User: A lysine in a loop of my target, a bacterial YCII-related domain-containing protein, sits where the heavy and light chains of an antibody Fv meet.

The target sequence is: MSTVYIVILTYIKPLEEIDAAIPAHVEWLKKGYSEGIFLASGRRIPRNGGVILAKCESFASLEERLREDPFQVLKLATAEIIPFEPSMKTELLDSVF

The starting Fv is: VH: QVQLQESGPGLVKPSETLSLTCTVSGFSISGYSWHWVRQAPGKGLEWLGVIVGEDGPAYNTPFTSRLTISVDTSKNQFSLKLSSVTAADTAVYYCARSEHSALLHWGQGTLVTVSS VL: EIVLTQSPDFQSVTPKEKVTITCRASQSDNNYLHWYQQKPDQSPKLLIKHTSTLESGIPSRFSGSGSGTDFTLTINSLEAEDAATYYCQQNGRTDDTFGQGTKLEIK

Computed backbone of the complex, before any changes:
Amino acid sequence: MSTVYIVILTYIKPLEEIDAAIPAHVEWLKKGYSEGIFLASGRRIPRNGGVILAKCESFASLEERLREDPFQVLKLATAEIIPFEPSMKTELLDSVF
Amino acid sequence: QVQLQESGPGLVKPSETLSLTCTVSGFSISGYSWHWVRQAPGKGLEWLGVIVGEDGPAYNTPFTSRLTISVDTSKNQFSLKLSSVTAADTAVYYCARSEHSALLHWGQGTLVTVSS
Amino acid sequence: EIVLTQSPDFQSVTPKEKVTITCRASQSDNNYLHWYQQKPDQSPKLLIKHTSTLESGIPSRFSGSGSGTDFTLTINSLEAEDAATYYCQQNGRTDDTFGQGTKLEIK
Repeated sequence: MSTVYIVILTYIKPLEEIDAAIPAHVEWLKKGYSEGIFLASGRRIPRNGGVILAKCESFASLEERLREDPFQVLKLATAEIIPFEPSMKTELLDSVF
Repeated sequence: QVQLQESGPGLVKPSETLSLTCTVSGFSISGYSWHWVRQAPGKGLEWLGVIVGEDGPAYNTPFTSRLTISVDTSKNQFSLKLSSVTAADTAVYYCARSEHSALLHWGQGTLVTVSS
Repeated sequence: EIVLTQSPDFQSVTPKEKVTITCRASQSDNNYLHWYQQKPDQSPKLLIKHTSTLESGIPSRFSGSGSGTDFTLTINSLEAEDAATYYCQQNGRTDDTFGQGTKLEIK
């Protein structure tokens, strides 16, 4: 059974600065999707950050990847990683995790 | 092999703008994080700022009003401009690329002297 | 701002001895700490990243440890070529900072 991770991003700068870095952040996300690490991501509601759903070899591997996130490099957001083991899920997700 | 090389005038007059360019070979400048660090003669290292791709840089707080970091992807270069310089800005200036937050590749450094 | 205070500022050392350099952060911010070596008239070189991970190509006599606010660079069996200034560096939610440096000289 593989561990699944919830990454909670919280903005620590004004939205104007966040918006300026979104293109770079999206390019970083695309790399994570292309490598099969990121499963889903989106903005939080209300707009104070984002959430990333990830499947990764380890907590440490995911931390290392997050250090490359432009939101981290430019000090625009914090990241919290919540590991969990899916014990209940819809059958639609059986091929995912 | 990745190489970073600083270039620009070695002498700048007080109150003028210090302007440096870092030329990168071996890596595309897009998609990576690029830093400026300086070292006053006989002193320690001081981080100036970072840029990721062409989007907004982050600056060390004391430099926010004077420092501009920018990228020219067509020339595979990134640049530093520091306005209103004084003798305190005399230093060796390094460009660097970070990987996983650590400064892995460094340029050779270039001395910039601020003097009348 | 996170201030990094290194100890000692300066140390004269004998080859083959064990050398320990400390770096203390003024506060913990879930930041990572890195170590660099700088020889005279050279640019810094990354030795240790993320507290304890040895960078590729760096001799195994170098090691790093620590957590929270207290970090250590260790050189087991010092060699003459290790005469240099050593810097710790942190990055995190606030501006990146370096320690003031530790200069090692032979003898």

How do they fit together?

Advisor: That lysine is target Lys75, and the rest of the site is mostly helical, including Ala24, Glu64, Arg67, Glu68, Pro70, Val73 and Leu74. Numbering runs sequentially along each chain and follows no antibody scheme. Every structure and binding outcome here is computed, and none is measured. Each round is compared with the working design, the best one so far.

User: Light Arg93, in CDR-L3, rests against target Thr78. Light R93P: keep or toss, binding-wise?

Advisor: Keep; predicted binding improves, and the swap enters the working design. Proline still meets Thr78. Light His50 gains contact with target Arg67, while hydrogen bonds from heavy Asp55 to target Ala24 and from light Asn30 to Arg67 disappear. Proline may help by stiffening the loop or by removing a positive charge near target Lys75.

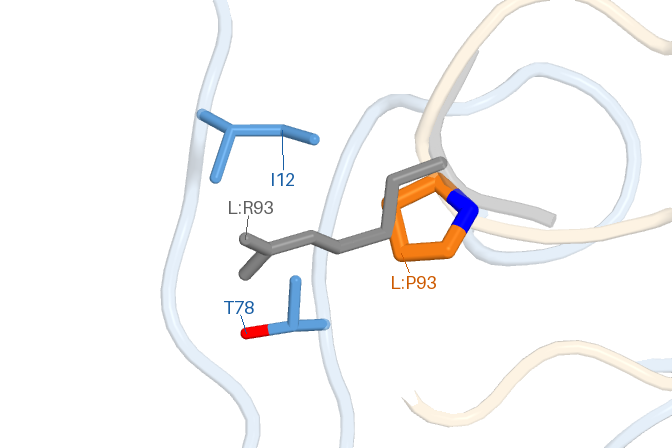
Light R93P is shown with the old side chain in gray, the new one in orange, and target Ile12 and Thr78 in blue. The close-ups each come from a single predicted structure, whose polar contacts are dashed; the text follows the consensus of the predictions, so the two can differ.

User: Heavy Ser33, in CDR-H1, only grazes target Val73. Can heavy S33Y be regarded as beneficial for engaging the target?

Advisor: No, it is predicted to be detrimental, so serine stays. Tyrosine lies against target Glu68 and Val73 and hydrogen-bonds to the Glu68 backbone. Heavy Asp55 regains its bond to target Ala24 and light His50 reaches target Glu64, but heavy Trp47 loses target Lys75. The ring may shift the Fv at a cost that the added contacts do not repay.

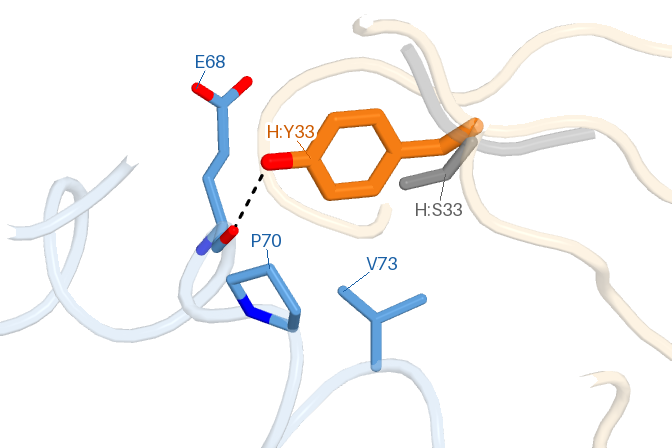
Heavy S33Y is shown with target Glu68, Pro70 and Val73.

User: Heavy Asp55, in CDR-H2, sits against target Ala24. Will heavy D55N let the binder engage more strongly?

Advisor: Yes, more strongly in the prediction, and the swap is carried forward. Asparagine touches the same alanine, so the contacts do not explain the gain. Possibly a neutral amide is easier to bury beside a nonpolar residue than a carboxylate of similar size.

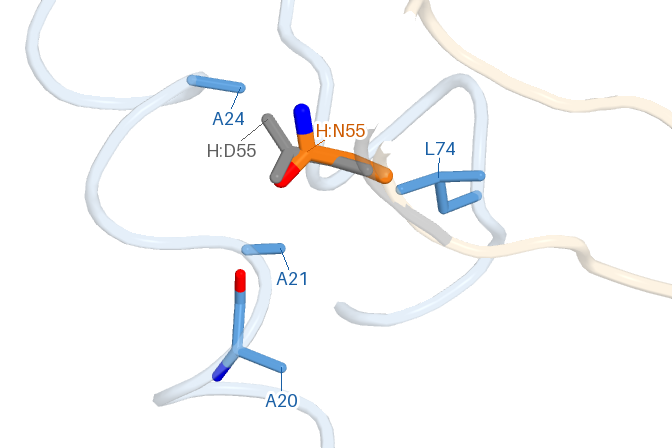
Heavy D55N is shown with target Ala20, Ala21, Ala24 and Leu74.

User: Heavy Ala58, also in CDR-H2, touches target Leu74. Does the Fv bind better with heavy A58L?

Advisor: No, modelled binding is worse, and alanine remains. Leucine reaches both Leu74 and Lys75 on the target, while heavy Trp47 loses its contact with that lysine. The larger side chain may crowd out the tryptophan.

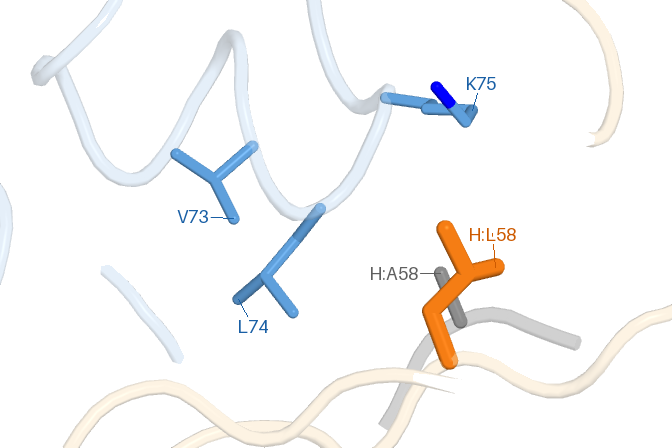
Heavy A58L is shown with target Val73, Leu74 and Lys75.

User: Light Pro93 lies against target Thr78. Does going back to arginine, light P93R, make the binder stick better?

Advisor: No, it makes predicted binding worse, so proline stays. Arginine also meets Thr78, and no other contact changes. This agrees with the first round and suggests that loop shape or charge makes the difference.

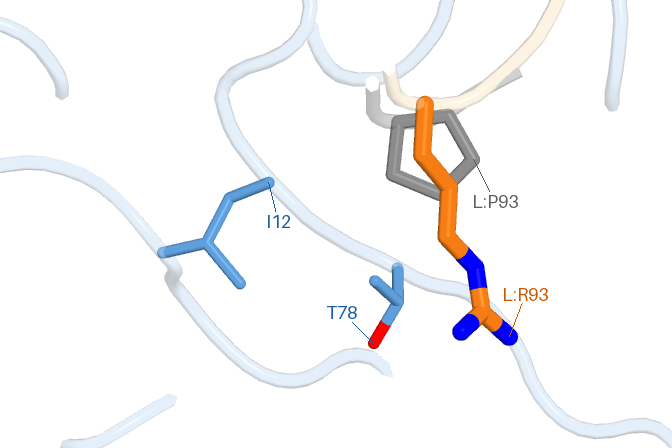
Light P93R is shown with target Ile12 and Thr78.

User: Heavy Glu99, in CDR-H3, hardly reaches target Glu68. How should heavy E99V rank against the working design?

Advisor: Level with it in computed binding, and the swap is not adopted. Valine is just as marginal a neighbour of Glu68. Removing an acid near another acid could relieve repulsion, but this side chain seems too peripheral for that to matter.

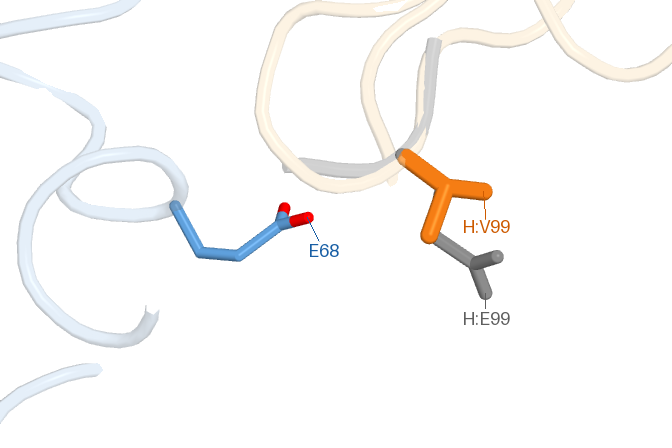
Heavy E99V is shown with target Glu68.

User: Heavy Ser33 still just brushes target Val73. Heavy S33A: keep or toss?

Advisor: Either. Predicted binding is unaffected, and the working design retains serine. Alanine makes the same glancing contact, so the hydroxyl appears dispensable. Taken with the tyrosine result, this suggests that small size is what suits the position.

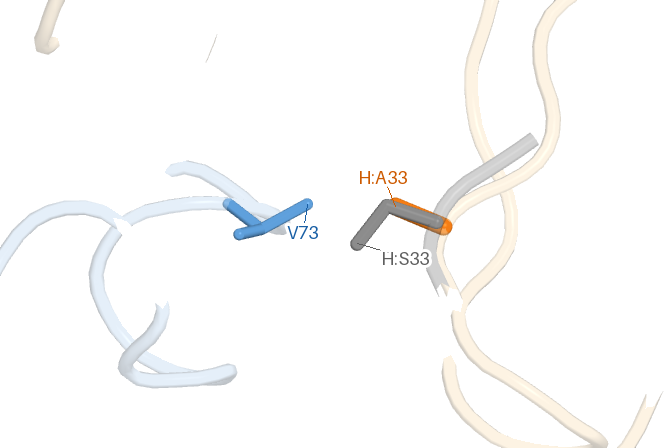
Heavy S33A is shown with target Val73.

User: Heavy His100, in CDR-H3, lies against target Glu64 and Glu68, hydrogen-bonding to the first through its side chain and to the second through its backbone. Is heavy H100Y beneficial?

Advisor: No, it is predicted to be inconsequential, so histidine stays. Tyrosine gives up the hydrogen bond to Glu64 but still rests on both glutamates and preserves the backbone bond. Ring packing and backbone placement probably count for more here than the side-chain bond.

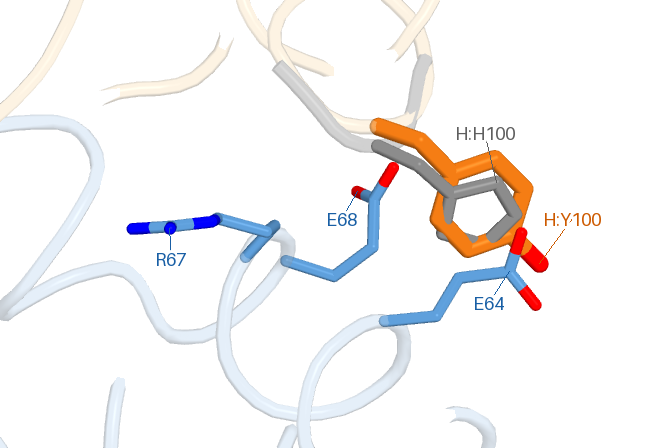
Heavy H100Y is shown with target Glu64, Arg67 and Glu68.

User: Heavy Asn55 contacts target Ala24. Will heavy N55M let the binder engage more strongly?

Advisor: No, it is expected to engage far less strongly, and the swap is dropped. The variant cannot be placed reliably on the target, so there are no new contacts to interpret. Methionine may be too long for a spot that accepts aspartate and asparagine.

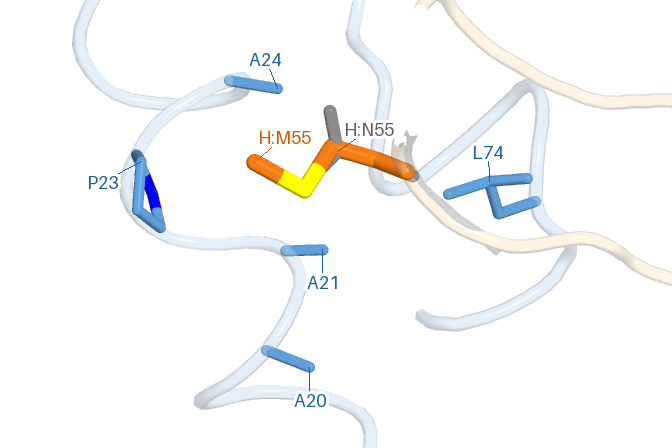
Heavy N55M is shown with target Ala20, Ala21, Pro23, Ala24 and Leu74.

User: At that same asparagine beside target Ala24, does the Fv bind better with heavy N55R?

Advisor: No, far worse by prediction, so asparagine is retained. Again no trustworthy arrangement of the complex emerges. Arginine and methionine differ in charge but are both long, which points tentatively to a limit on size.

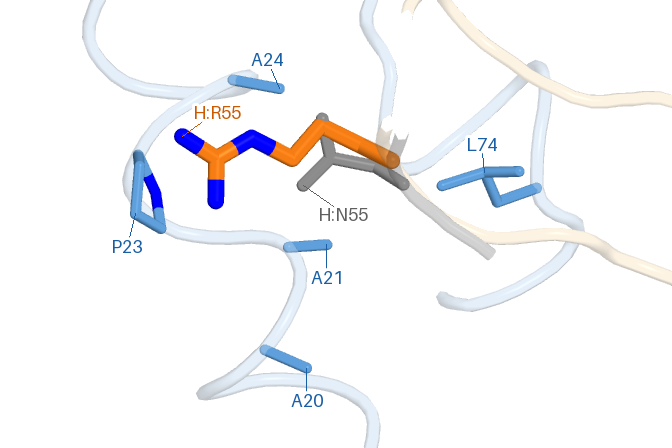
Heavy N55R is shown with target Ala20, Ala21, Pro23, Ala24 and Leu74.

User: Light Asp96, in CDR-L3, forms a salt bridge with target Lys75. Does light D96L make the binder stick better?

Advisor: No, it makes computed binding much worse, and aspartate stays. Leucine scarcely reaches the lysine, which also loses its contact with heavy Trp47 and its backbone hydrogen bond from light Thr94. Light Asn91 picks up a hydrogen bond to Lys75, but a neutral partner is apparently a poor substitute for the negative charge.

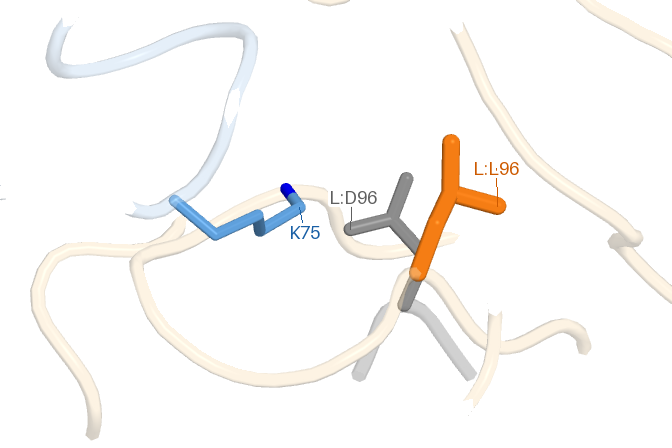
Light D96L is shown with target Lys75.

User: Heavy Val50, in CDR-H2, presses against target Val73. Where does heavy V50I rank against the working design?

Advisor: Far below it in predicted binding, so valine remains. No dependable binding geometry is found, which leaves the cause uncertain. Isoleucine adds only one carbon, so the fit around this valine may already be very tight.

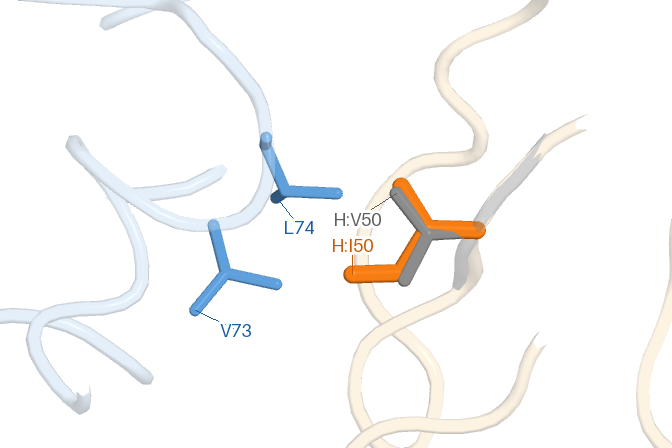
Heavy V50I, laid onto the earlier design's pose, is shown with target Val73 and Leu74.

User: Light Pro93 still rests on target Thr78. Light P93K: keep or toss?

Advisor: Toss; modelled binding worsens. Lysine maintains the Thr78 contact, so the contacts offer no explanation. Like arginine, it is both flexible and positive, so these swaps cannot tell whether proline's advantage is rigidity or lack of charge.

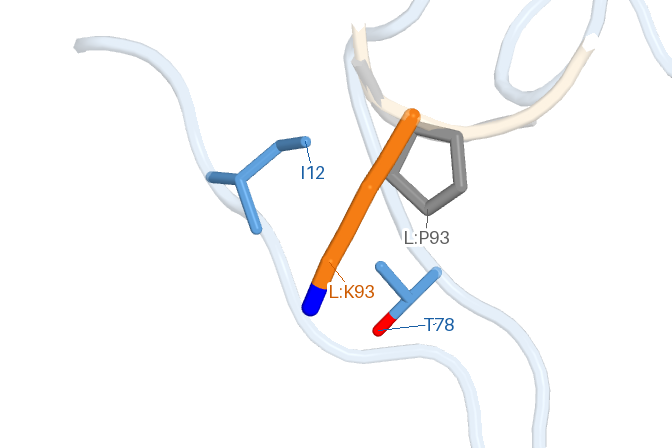
Light P93K is shown with target Ile12 and Thr78.

User: Light Asp96 remains paired with target Lys75. Can light D96I be regarded as beneficial?

Advisor: No, it is predicted to be highly detrimental and is discarded. Isoleucine only skims Lys75. As with leucine, light Asn91 bonds to the lysine while heavy Trp47 and light Thr94 lose their interactions with it. Light Pro93 also parts from target Thr78. Both nonpolar replacements suggest that the salt bridge organizes the contacts around it.

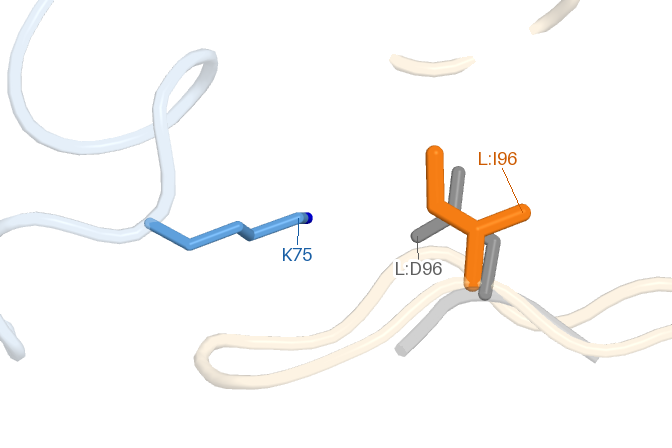
Light D96I is shown with target Lys75.

User: Light His50, in CDR-L2, leans on target Arg67. Will light H50A let the binder engage more strongly?

Advisor: Yes, more strongly as modelled, and the swap joins the working design. Alanine hardly touches Arg67, but heavy His100 gains a backbone hydrogen bond to it. Removing the ring may give the arginine room to settle against CDR-H3.

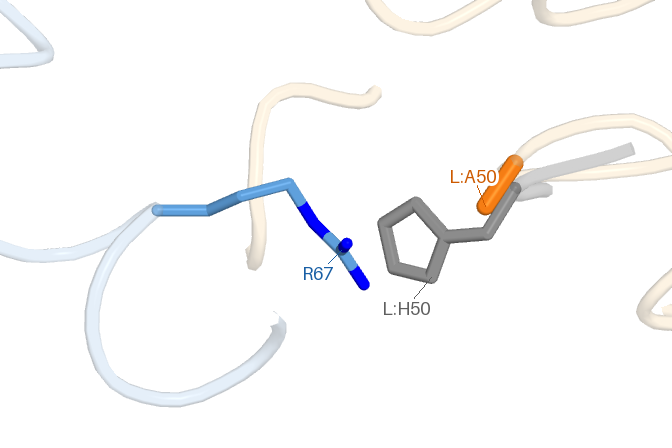
Light H50A is shown with target Arg67.

User: Which design comes out best overall?

Advisor: The one carrying light R93P, heavy D55N and light H50A. Its predicted binding is far better than that of the starting Fv, with moderate confidence in the modelled interface.

Its sequence is: VH: QVQLQESGPGLVKPSETLSLTCTVSGFSISGYSWHWVRQAPGKGLEWLGVIVGENGPAYNTPFTSRLTISVDTSKNQFSLKLSSVTAADTAVYYCARSEHSALLHWGQGTLVTVSS VL: EIVLTQSPDFQSVTPKEKVTITCRASQSDNNYLHWYQQKPDQSPKLLIKATSTLESGIPSRFSGSGSGTDFTLTINSLEAEDAATYYCQQNGPTDDTFGQGTKLEIK

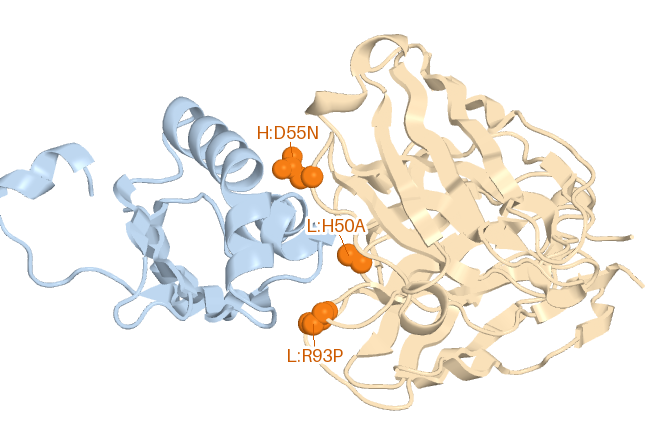
The whole final complex is shown with the target in pale blue, the binder in pale orange, and the side chains that differ from the start as orange spheres.

User: What does this target want from a binder?

Advisor: The predictions favor an acidic partner for target Lys75. Light Asp96 supplies it, supported by backbone hydrogen bonds from light Gly92 and Thr94 and by the framework ring of heavy Trp47. Against the nonpolar patch of target Pro70, Val73 and Leu74, they favor compact hydrophobic side chains: heavy Val50 and Ala58, alongside the untested Val52.

They also favor a short, neutral asparagine at heavy 55, proline at light 93, and alanine at light 50, with target Arg67 meeting heavy His100, heavy Ser101 and light Tyr32. There is some latitude in the heavy chain, where serine or alanine serves at 33, glutamate or valine at 99, and histidine or tyrosine at 100, against target Glu64 and Glu68.

The predictions argue most strongly against nonpolar replacements for light Asp96, long side chains at heavy 55 and extra bulk at heavy 50. They also disfavor large residues at heavy 33 and 58, and arginine or lysine at light 93. On this surface, added contacts alone do not mean better predicted binding, and a smaller side chain can be the better choice.